The target is a bacterial acyl dehydratase.

Target sequence: MGAKQIYFEDVNVGDEVPSMVKNPTRAQLFMYSAITWNVHRIHYDRDYAKLEEHPDVLVHGPLQGAFLGQYMTDWIGPEGTLKKIVWSNRERSFADEPYIMKGRIKDKRSEKGVNMVDCEIWGENKDGEHLALGSATVVLPSRGK

Starting antibody Fv, numbered sequentially along each chain: VH: QVQLVQSGAEVKKPGSSVKVSCKASGGIFRIYELSWVRQAPGQGLEWMGWIILVPRKTNYAQKFQGRVIITADESSNTAYMELNSLKSEDTAVYYCAKRPDDPQSLDGSPDPGGLDIWGQGTMVTVSS VL: DIVLTQTPLSLPVSLGDQASISCRSSQSLRKYGGDNRLHWYLQKPGQSPKLLIYKGSNRVSGVPDRFSGSGSGTDFTLKISRVEAEDLGVYFCSQDLRNQPPTFGAGTKLELK

A model of the two together, with the target as the first chain:
């Protein structure tokens, strides 16, 4: 539940960002393909995915990025802003398997009244293999305003 | 463009240690995967290990486990390889090299593979 | 560990010749999606290795089309359709299946007759 607001004063370098888990289903991947016009059958057609030697249908690359983006925006709360996010895909992710996101605070700084926090972020599967690696910059409010 | 620039040649005595640096520029260092590879004179290439920074993790070849330490300093965009208890057979050129990024995979596939950017190499000579 | 065996170890050529270099793996290098995790490098004298071909057959941007890679599974070939002076050096194959240590072939020296 991402209703809670965190403030610049609430985080310290080295703190872990609370984990978030996504559990994409084949139906969700099908719908994502439909709304993004990504028609590659490996994302929603299990028989075709197996023909291409995948064990199941694959989570889209951009959807993995969207998961990481949501991870940040849910964590920072409604008054926070996701200023920058970059990621690199490392392993395939599949339907009906958990996409586990984790993060750590790497830096915090305040410049001209803008409170920025840099995070390292990543996705793991259930076996601890890295699905994606990334970095994000978020802007957080101060309690005193 | 990404570049990797390594520290200069070193001459070492047996039993000592060497620490080779690899400074990166032109990309986002914290998401790199960097490998260290060595090449003894007249011989082939030998992988020593890699490091990733997010999360911080290393993986070492069995042959070097216990003698090699790979680190990185994000503030200076520099990776390091330290090889301890040097022997004459450790005389080699040591390279740092970067795995290609997977910048825009629509299908979520793994990166292209291989090592696409190499440092210029650092000659380490171990002589008594 | 996966052993990569290159043949020949030395390949004397004249400029303009076609050249062919083989790399045989002790295990299949095939991974999800039919990817063949076999890569080719050229190392010119006094230089670092340079990636030419990744995943069996894909040329790196800027690599001339006279270079081609083929093969799958355990048997791979690098071909140069017309050798130029800048192509001379040592060619290495390499694998990076990721579930075990990456390894390199012993190299093939492409040299003038």
């Amino acid at each position: 539940m991402g209703a809670k607001q965190i403030y610049f004063e609430d985080v310290n370098v080295g703190d872990e960002v609370p984990s978030m888990v996504k559990n994409p289903t084949r139906a969700q991947l099908f719908m994502y393909s439909a709304i993004t016009w990504n028609v590659h059958r490996i994302h929603y057609d299990r028989d075709y995915a197996k023909l291409e030697e995948h064990p199941d249908v694959l989570v889209h690359g951009p959807l993995q990025g969207a998961f990481l983006g949501q991870y940040m925006t849910d964590w920072i709360g409604p008054e926070g802003t996701l200023k920058k996010i970059v990621w690199s895909n490392r392993e395939r992710s599949f339907a009906d398997e958990p996409y586990i996101m984790k993060g750590r605070i790497k830096d915090k700084r305040s410049e001209k009244g803008v409170n920025m926090v840099d995070c390292e972020i990543w996705g793991e599967n259930k076996d601890g293999e890295h699905l994606a690696l990334g970095s994000a910059t978020v802007v957080l409010p101060s309690r005193g305003k | 463009q990404v570049q990797l620039v390594q520290s200069g040649a070193e001459v070492k005595k047996p039993g000592s240690s060497v620490k080779v640096s690899c400074k990166a520029s032109g990309g986002i260092f914290r998401i790199y995967e960097l490998s260290w590879v060595r090449q003894a004179p007249g011989q082939g290439l030998e992988w020593m290990g890699w490091i990733i920074l997010v999360p911080r993790k290393t993986n070492y070849a069995q042959k070097f486990q216990g003698r090699v330490i790979i680190t990185a300093d994000e503030s200076s965009n520099t990776a390091y390889m330290e090889l301890n208890s040097l022997k004459s057979e450790d005389t080699a050129v040591y390279y740092c090299a970067k795995r290609p990024d997977d910048p825009q995979s629509l299908d979520g596939s793994p990166d292209p593979g291989g090592l696409d950017i190499w440092g210029q190499g650092t000659m380490v000579t171990v002589s008594s | 560990d996966i052993v990569l065996t290159q043949t020949p170890l030395s390949l004397p050529v004249s400029l303009g010749d076609q050249a062919s270099i083989s790399c045989r793996s002790s295990q299949s290098l095939r991974k999800y999606g039919g990817d063949n995790r076999l890569h080719w490098y050229l190392q010119k004298p006094g230089q670092s290795p340079k990636l030419l071909i990744y995943k069996g057959s894909n040329r790196v941007s800027g690599v001339p089309d006279r270079f081609s890679g083929s093969g799958s599974g355990t048997d791979f070939t690098l071909k140069i359709s017309r050798v130029e002076a800048e192509d001379l050096g040592v060619y290495f194959c390499s694998q990076d299946l990721r579930n075990q240590p990456p390894t390199f072939g012993a190299g093939t020296k492409l040299e003038l007759k």

All structures and outcomes here were computed, not measured, with each effect coming from a comparison of predicted interfaces.

## Mutant 1

The changes were VH P55L + VH R99M, and the predicted hold on the target was tighter. In CDR-H2, leucine kept proline's contacts with target W122 and H130 and also reached L133, extending a hydrophobic patch. In CDR-H3, methionine removed a positive charge from beside target R90. Either could have helped, and this mutant became the parent.

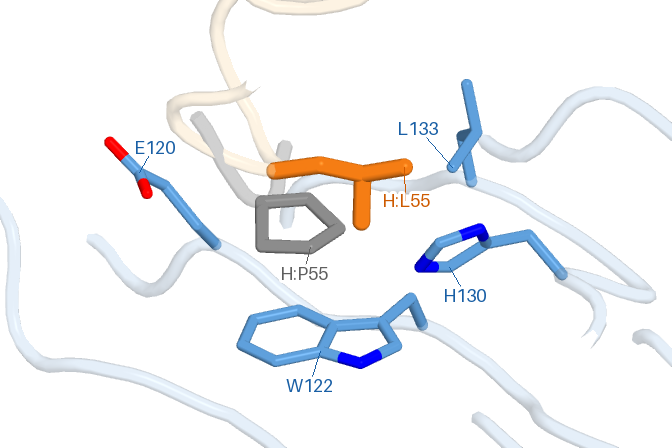
VH P55L near target W122, H130 and L133, with the old side chain gray, the new one orange and target residues blue. Throughout, dashed lines are the polar contacts of just the one model drawn; the text goes by what most predictions agree on, which may be fewer bonds.

## Mutant 2

When VH R30I + VH D111Y was introduced, the modelled complex was much tighter. In CDR-H1, isoleucine gave up arginine's salt bridge to target D118 and hydrogen bond to S135, lying against E120 instead. The CDR-H3 tyrosine only grazed target N89, while VH V54 gained contact with W122 and a backbone hydrogen bond to R104. These contacts did not readily explain so large a gain. Both changes were carried forward.

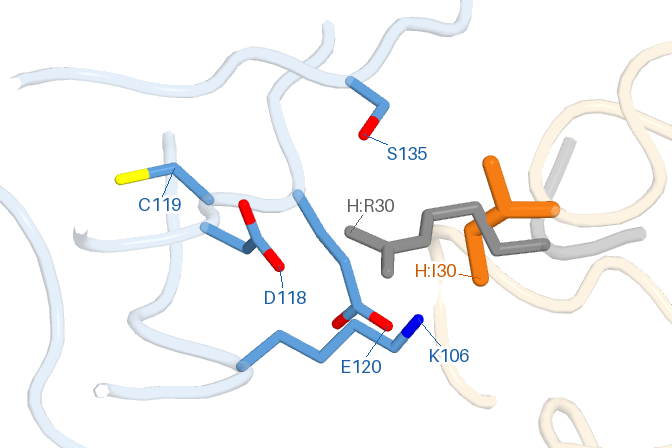
VH R30I with target D118, E120 and S135.

## Mutant 3

VH R56N + VH S109R weakened predicted binding. Asparagine in CDR-H2 lost the salt bridge to target E120 and found no lasting partner. The new CDR-H3 arginine paired with target E52 but sat close to R92, so repulsion may have offset that gain. The parent stayed.

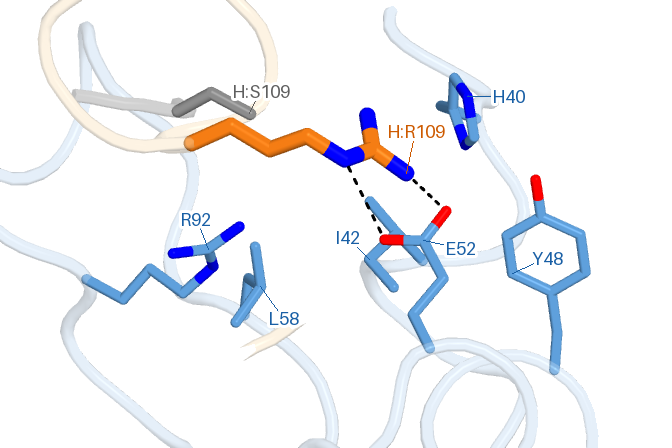
VH S109R with target E52 and R92.

## Mutant 4

The VL Y32T + VL D35E variant was dropped, being predicted to bind worse. In CDR-L1, tyrosine had rested against target P55, R92 and F94, whereas the small threonine made no consistent contact. Glutamate preserved aspartate's salt bridge to target R92 but brought its charge near E91. Lost ring contacts and added repulsion were both plausible costs.

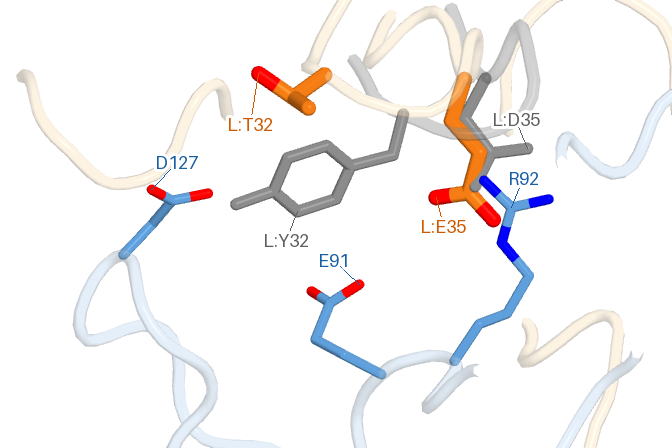
VL Y32T + VL D35E near target E91 and R92, with the old binder overlaid on the new pose.

## Mutant 5

With VH V54A + VL G33P, the computed hold was far looser. Alanine lost valine's snug fit against target W122 and L133. The CDR-L1 glycine had made a main-chain hydrogen bond with target E53, and this vanished with proline, which restricts the backbone and has no amide hydrogen. The neighboring salt bridge from VL R30 to E53 went too. Neither change was kept.

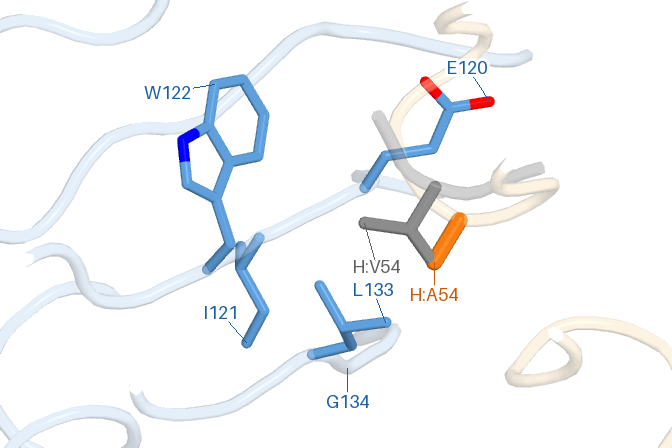
VH V54A with target E120, W122, L133 and G134.

## Mutant 6

Introducing VH Y111R + VL G33P gave a weaker modelled complex. Where tyrosine had brushed target N89, arginine lay against R90, putting like charges together. Proline again lost the backbone bond to target E53, and VH I52 and VH V54 lost hydrophobic contacts. The parent was retained.

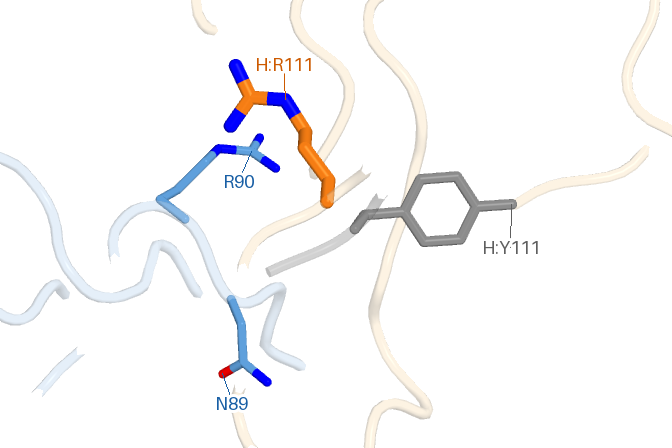
VH Y111R with target N89 and R90.

## Mutant 7

VH I31L + VH G108K + VL G34T strengthened predicted binding. In CDR-H1, leucine kept the contact with target G134 and the backbone bond to R90, and added W87 and L133. The CDR-H3 lysine had no stable partner, and the CDR-L1 threonine, like the glycine before it, only skimmed target E52. Better hydrophobic packing by leucine was the likeliest reason, though it was not tested alone. This became the parent.

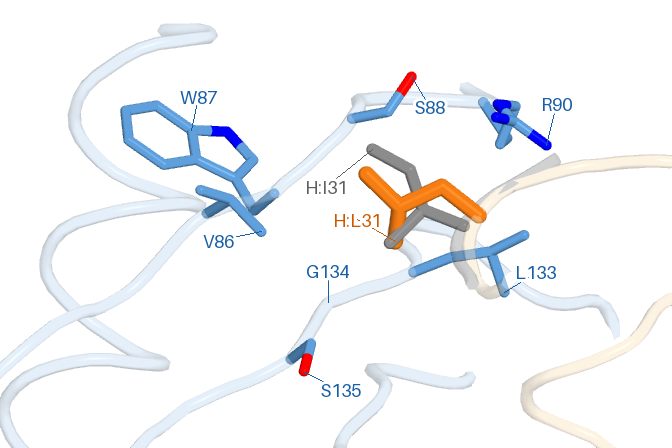
VH I31L with target W87, R90, L133 and G134.

## Mutant 8

The VH P112R + VL Y32N variant was predicted to bind worse and was set aside. The CDR-H3 proline had rested on target R90, but arginine made no lasting contact. Asparagine only grazed target R92, where tyrosine had covered P55, E91, R92 and F94. The binder shifted, and VH E33 lost contacts with target R90, H130 and L133.

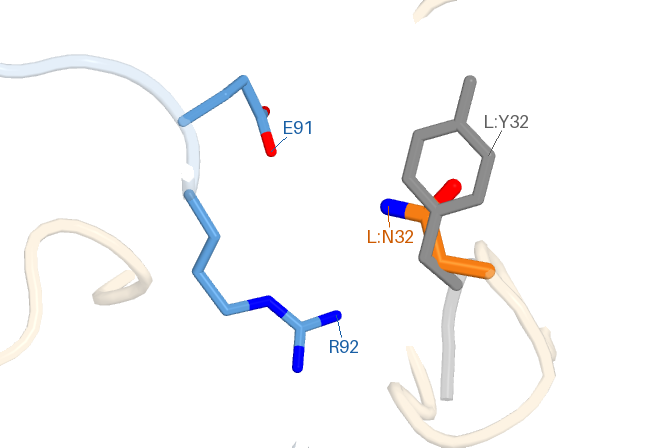
VL Y32N near target E91 and R92, with the old binder overlaid on the new pose.

## Mutant 9

For VH S109N + VL R98S, the predicted hold was neither tighter nor looser. Asparagine gave a previously idle position a hydrogen bond to target R92, although VL Y32 lost its contact there. In CDR-L3, serine exchanged arginine's hydrogen bond to target H130 for one to E129. The trades seemed to balance, and the parent stood.

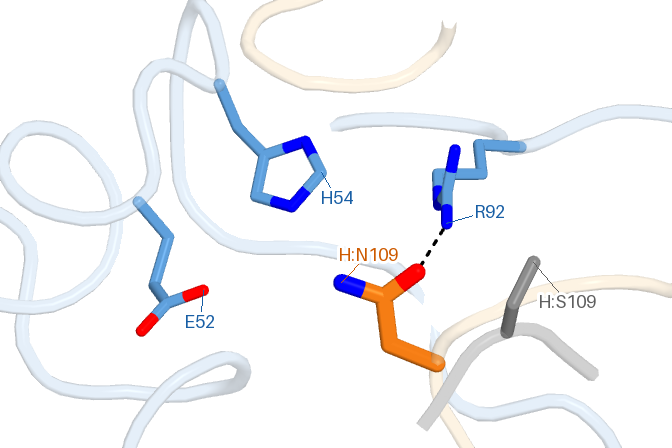
VH S109N with target E52, H54 and R92.

## Mutant 10

When VH D101G + VH Q104F + VH P112R went into CDR-H3, the computed complex was much weaker. Position 101 stayed at the fringe near target S88, and phenylalanine, like glutamine, found no partner. Arginine again lost proline's contact with target R90, and VH E33 lost its salt bridge to that residue. Disturbed contacts around R90, perhaps through a reshaped loop, could have explained the drop. The mutant was discarded.

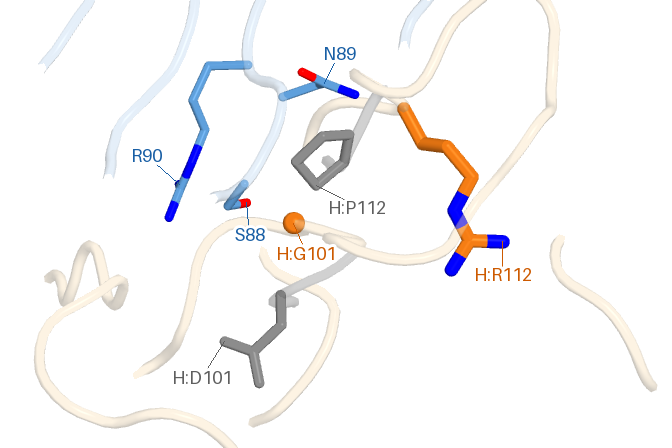
VH D101G + VH P112R with target S88, N89 and R90.

## Mutant 11

VH D101G + VL Y32N reduced predicted binding. This time glycine made a backbone hydrogen bond to target S88, which aspartate had only brushed. Asparagine, however, gave up the tyrosine's broad contacts and merely skimmed target E129, while VH V54 lost its backbone bond to R104. The new bond apparently did not compensate, and the parent remained.

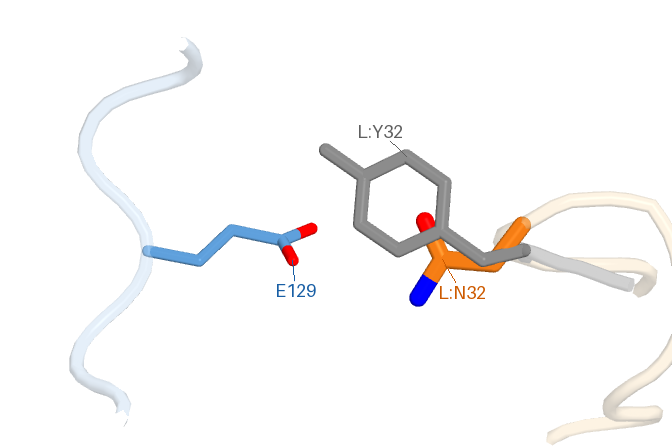
VL Y32N near target E129, with the old binder overlaid on the new pose.

## Mutant 12

The VH L55V + VH D102N + VH Y111F variant was dropped, with far worse predicted binding. The shorter valine kept target W122 and H130 but no longer reached L133. In CDR-H3, asparagine traded aspartate's contact with target S88 for a hydrogen bond to the N89 backbone. The parent's tyrosine by now lay along target N89, R90, E91 and R92, and phenylalanine did likewise. VH E33 and VL R98 both lost hydrogen bonds to target H130. Erosion around H130 and L133 may have mattered, but the size of the loss was not clearly explained.

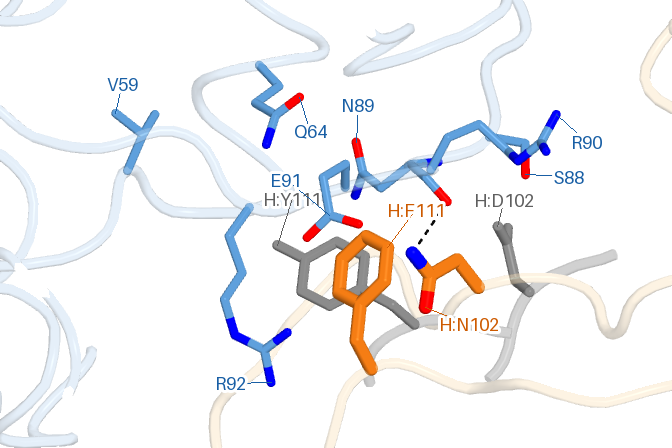
VH Y111F + VH D102N with target S88, N89, R90, E91 and R92.

## Mutant 13

With VH L31W + VH D102R + VL Y32N, the modelled hold was far looser. Tryptophan gained target V86 and S88 but lost L133. Arginine left target S88 for N89 and R90, hydrogen-bonding to the R90 backbone, and asparagine retained only F94 of the tyrosine's partners. The binder shifted, possibly to accommodate the bulkier side chains, and VH I28 lost target V86. None of the changes was kept.

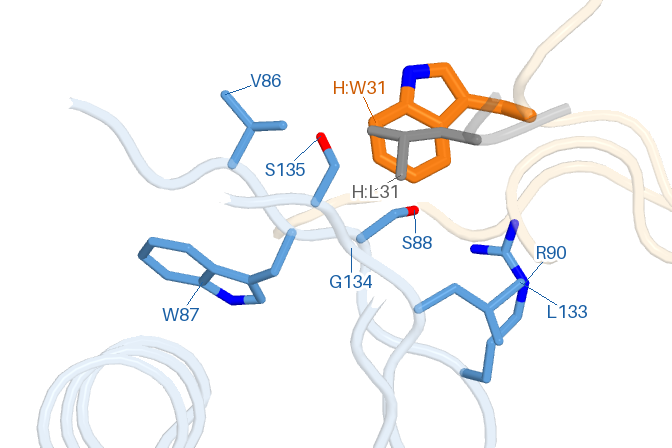
VH L31W with target V86, W87, S88, L133 and G134.

## Mutant 14

Introducing VL K31H + VL R98T made the predicted complex weaker. The CDR-L1 lysine had formed salt bridges with target E91 and E129, which the shorter, mostly neutral histidine only approached. Threonine lost the hydrogen bond to target H130. Since serine at VL 98 had been tolerated in mutant 9, the lysine was the more suspect loss. The parent stayed.

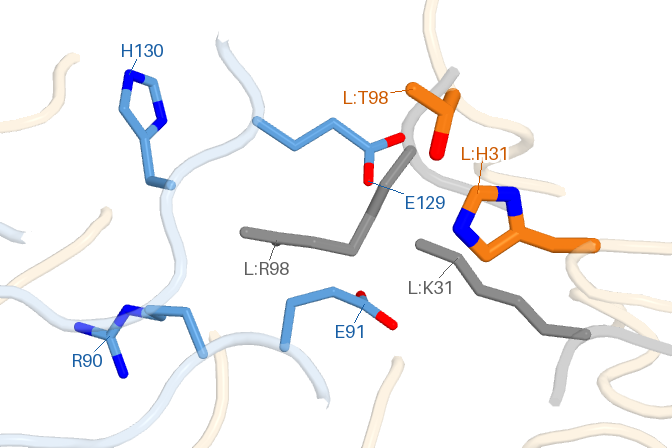
VL K31H + VL R98T with target E91, E129 and H130.

## Mutant 15

VL K31H + VL Y32N + VL R98T weakened computed binding. Histidine managed a hydrogen bond to target E129 but replaced neither salt bridge. Asparagine made only glancing contact with target P55 and E129, and threonine again lost H130. New hydrogen bonds from VH Y111 to target Q64 and from VL T34 to R92 apparently fell short, and the parent was kept.

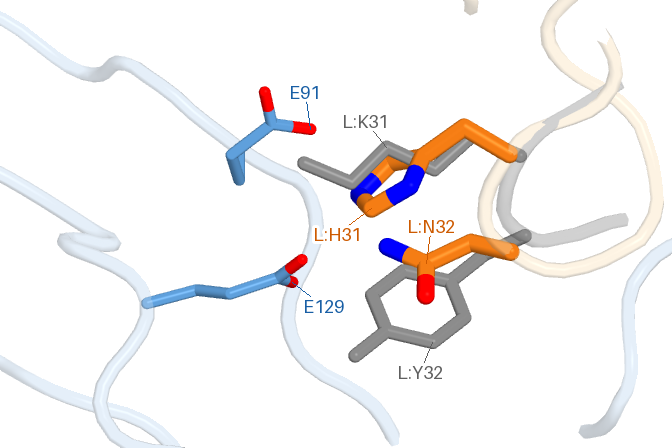
VL Y32N + VL K31H near target E91 and E129, with the old binder overlaid on the new pose.

## What the target wants

The best design was mutant 7, with a confidently modelled interface and far better predicted binding than the start. It carried VH R30I + VH I31L + VH P55L + VH R99M + VH G108K + VH D111Y + VL G34T.

Final sequence: VH: QVQLVQSGAEVKKPGSSVKVSCKASGGIFILYELSWVRQAPGQGLEWMGWIILVLRKTNYAQKFQGRVIITADESSNTAYMELNSLKSEDTAVYYCAKMPDDPQSLDKSPYPGGLDIWGQGTMVTVSS VL: DIVLTQTPLSLPVSLGDQASISCRSSQSLRKYGTDNRLHWYLQKPGQSPKLLIYKGSNRVSGVPDRFSGSGSGTDFTLKISRVEAEDLGVYFCSQDLRNQPPTFGAGTKLELK

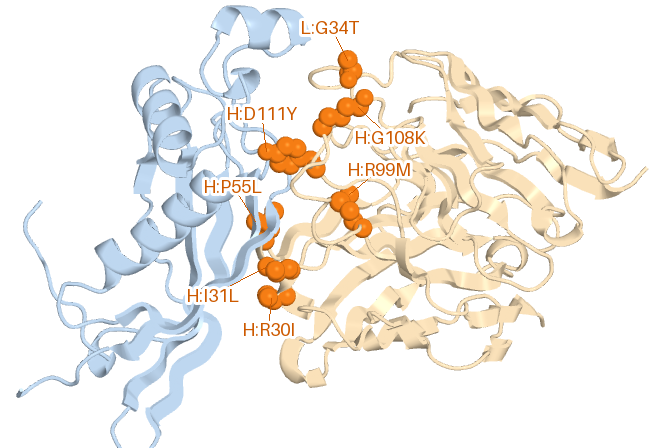
The final complex, with the target pale blue, the binder pale orange and side chains that differ from the start as orange spheres.

Changes always came in groups, so preferences at single positions remained inferences. The predictions favored medium-sized aliphatic side chains at VH 31, 54 and 55, covering target W87, W122 and L133, with isoleucine at VH 30 alongside. Along target N89 to R92, they favored tyrosine at VH 111 and proline at VH 112, with VH E33 pairing with R90. In CDR-L1, they favored the tyrosine ring at VL 32 and glycine at VL 33 for the backbone bond to target E53. Matching charges completed the interface: VH R56 with target E120, VL K31 with E91 and E129, and VL D35 with R92.

The predictions argued against new arginines near target R90 and R92, smaller side chains at VH 54 or 55, tryptophan at VH 31 and proline at VL 33. Most consistently, every mutant that replaced VL Y32 with a small polar residue was predicted to bind worse.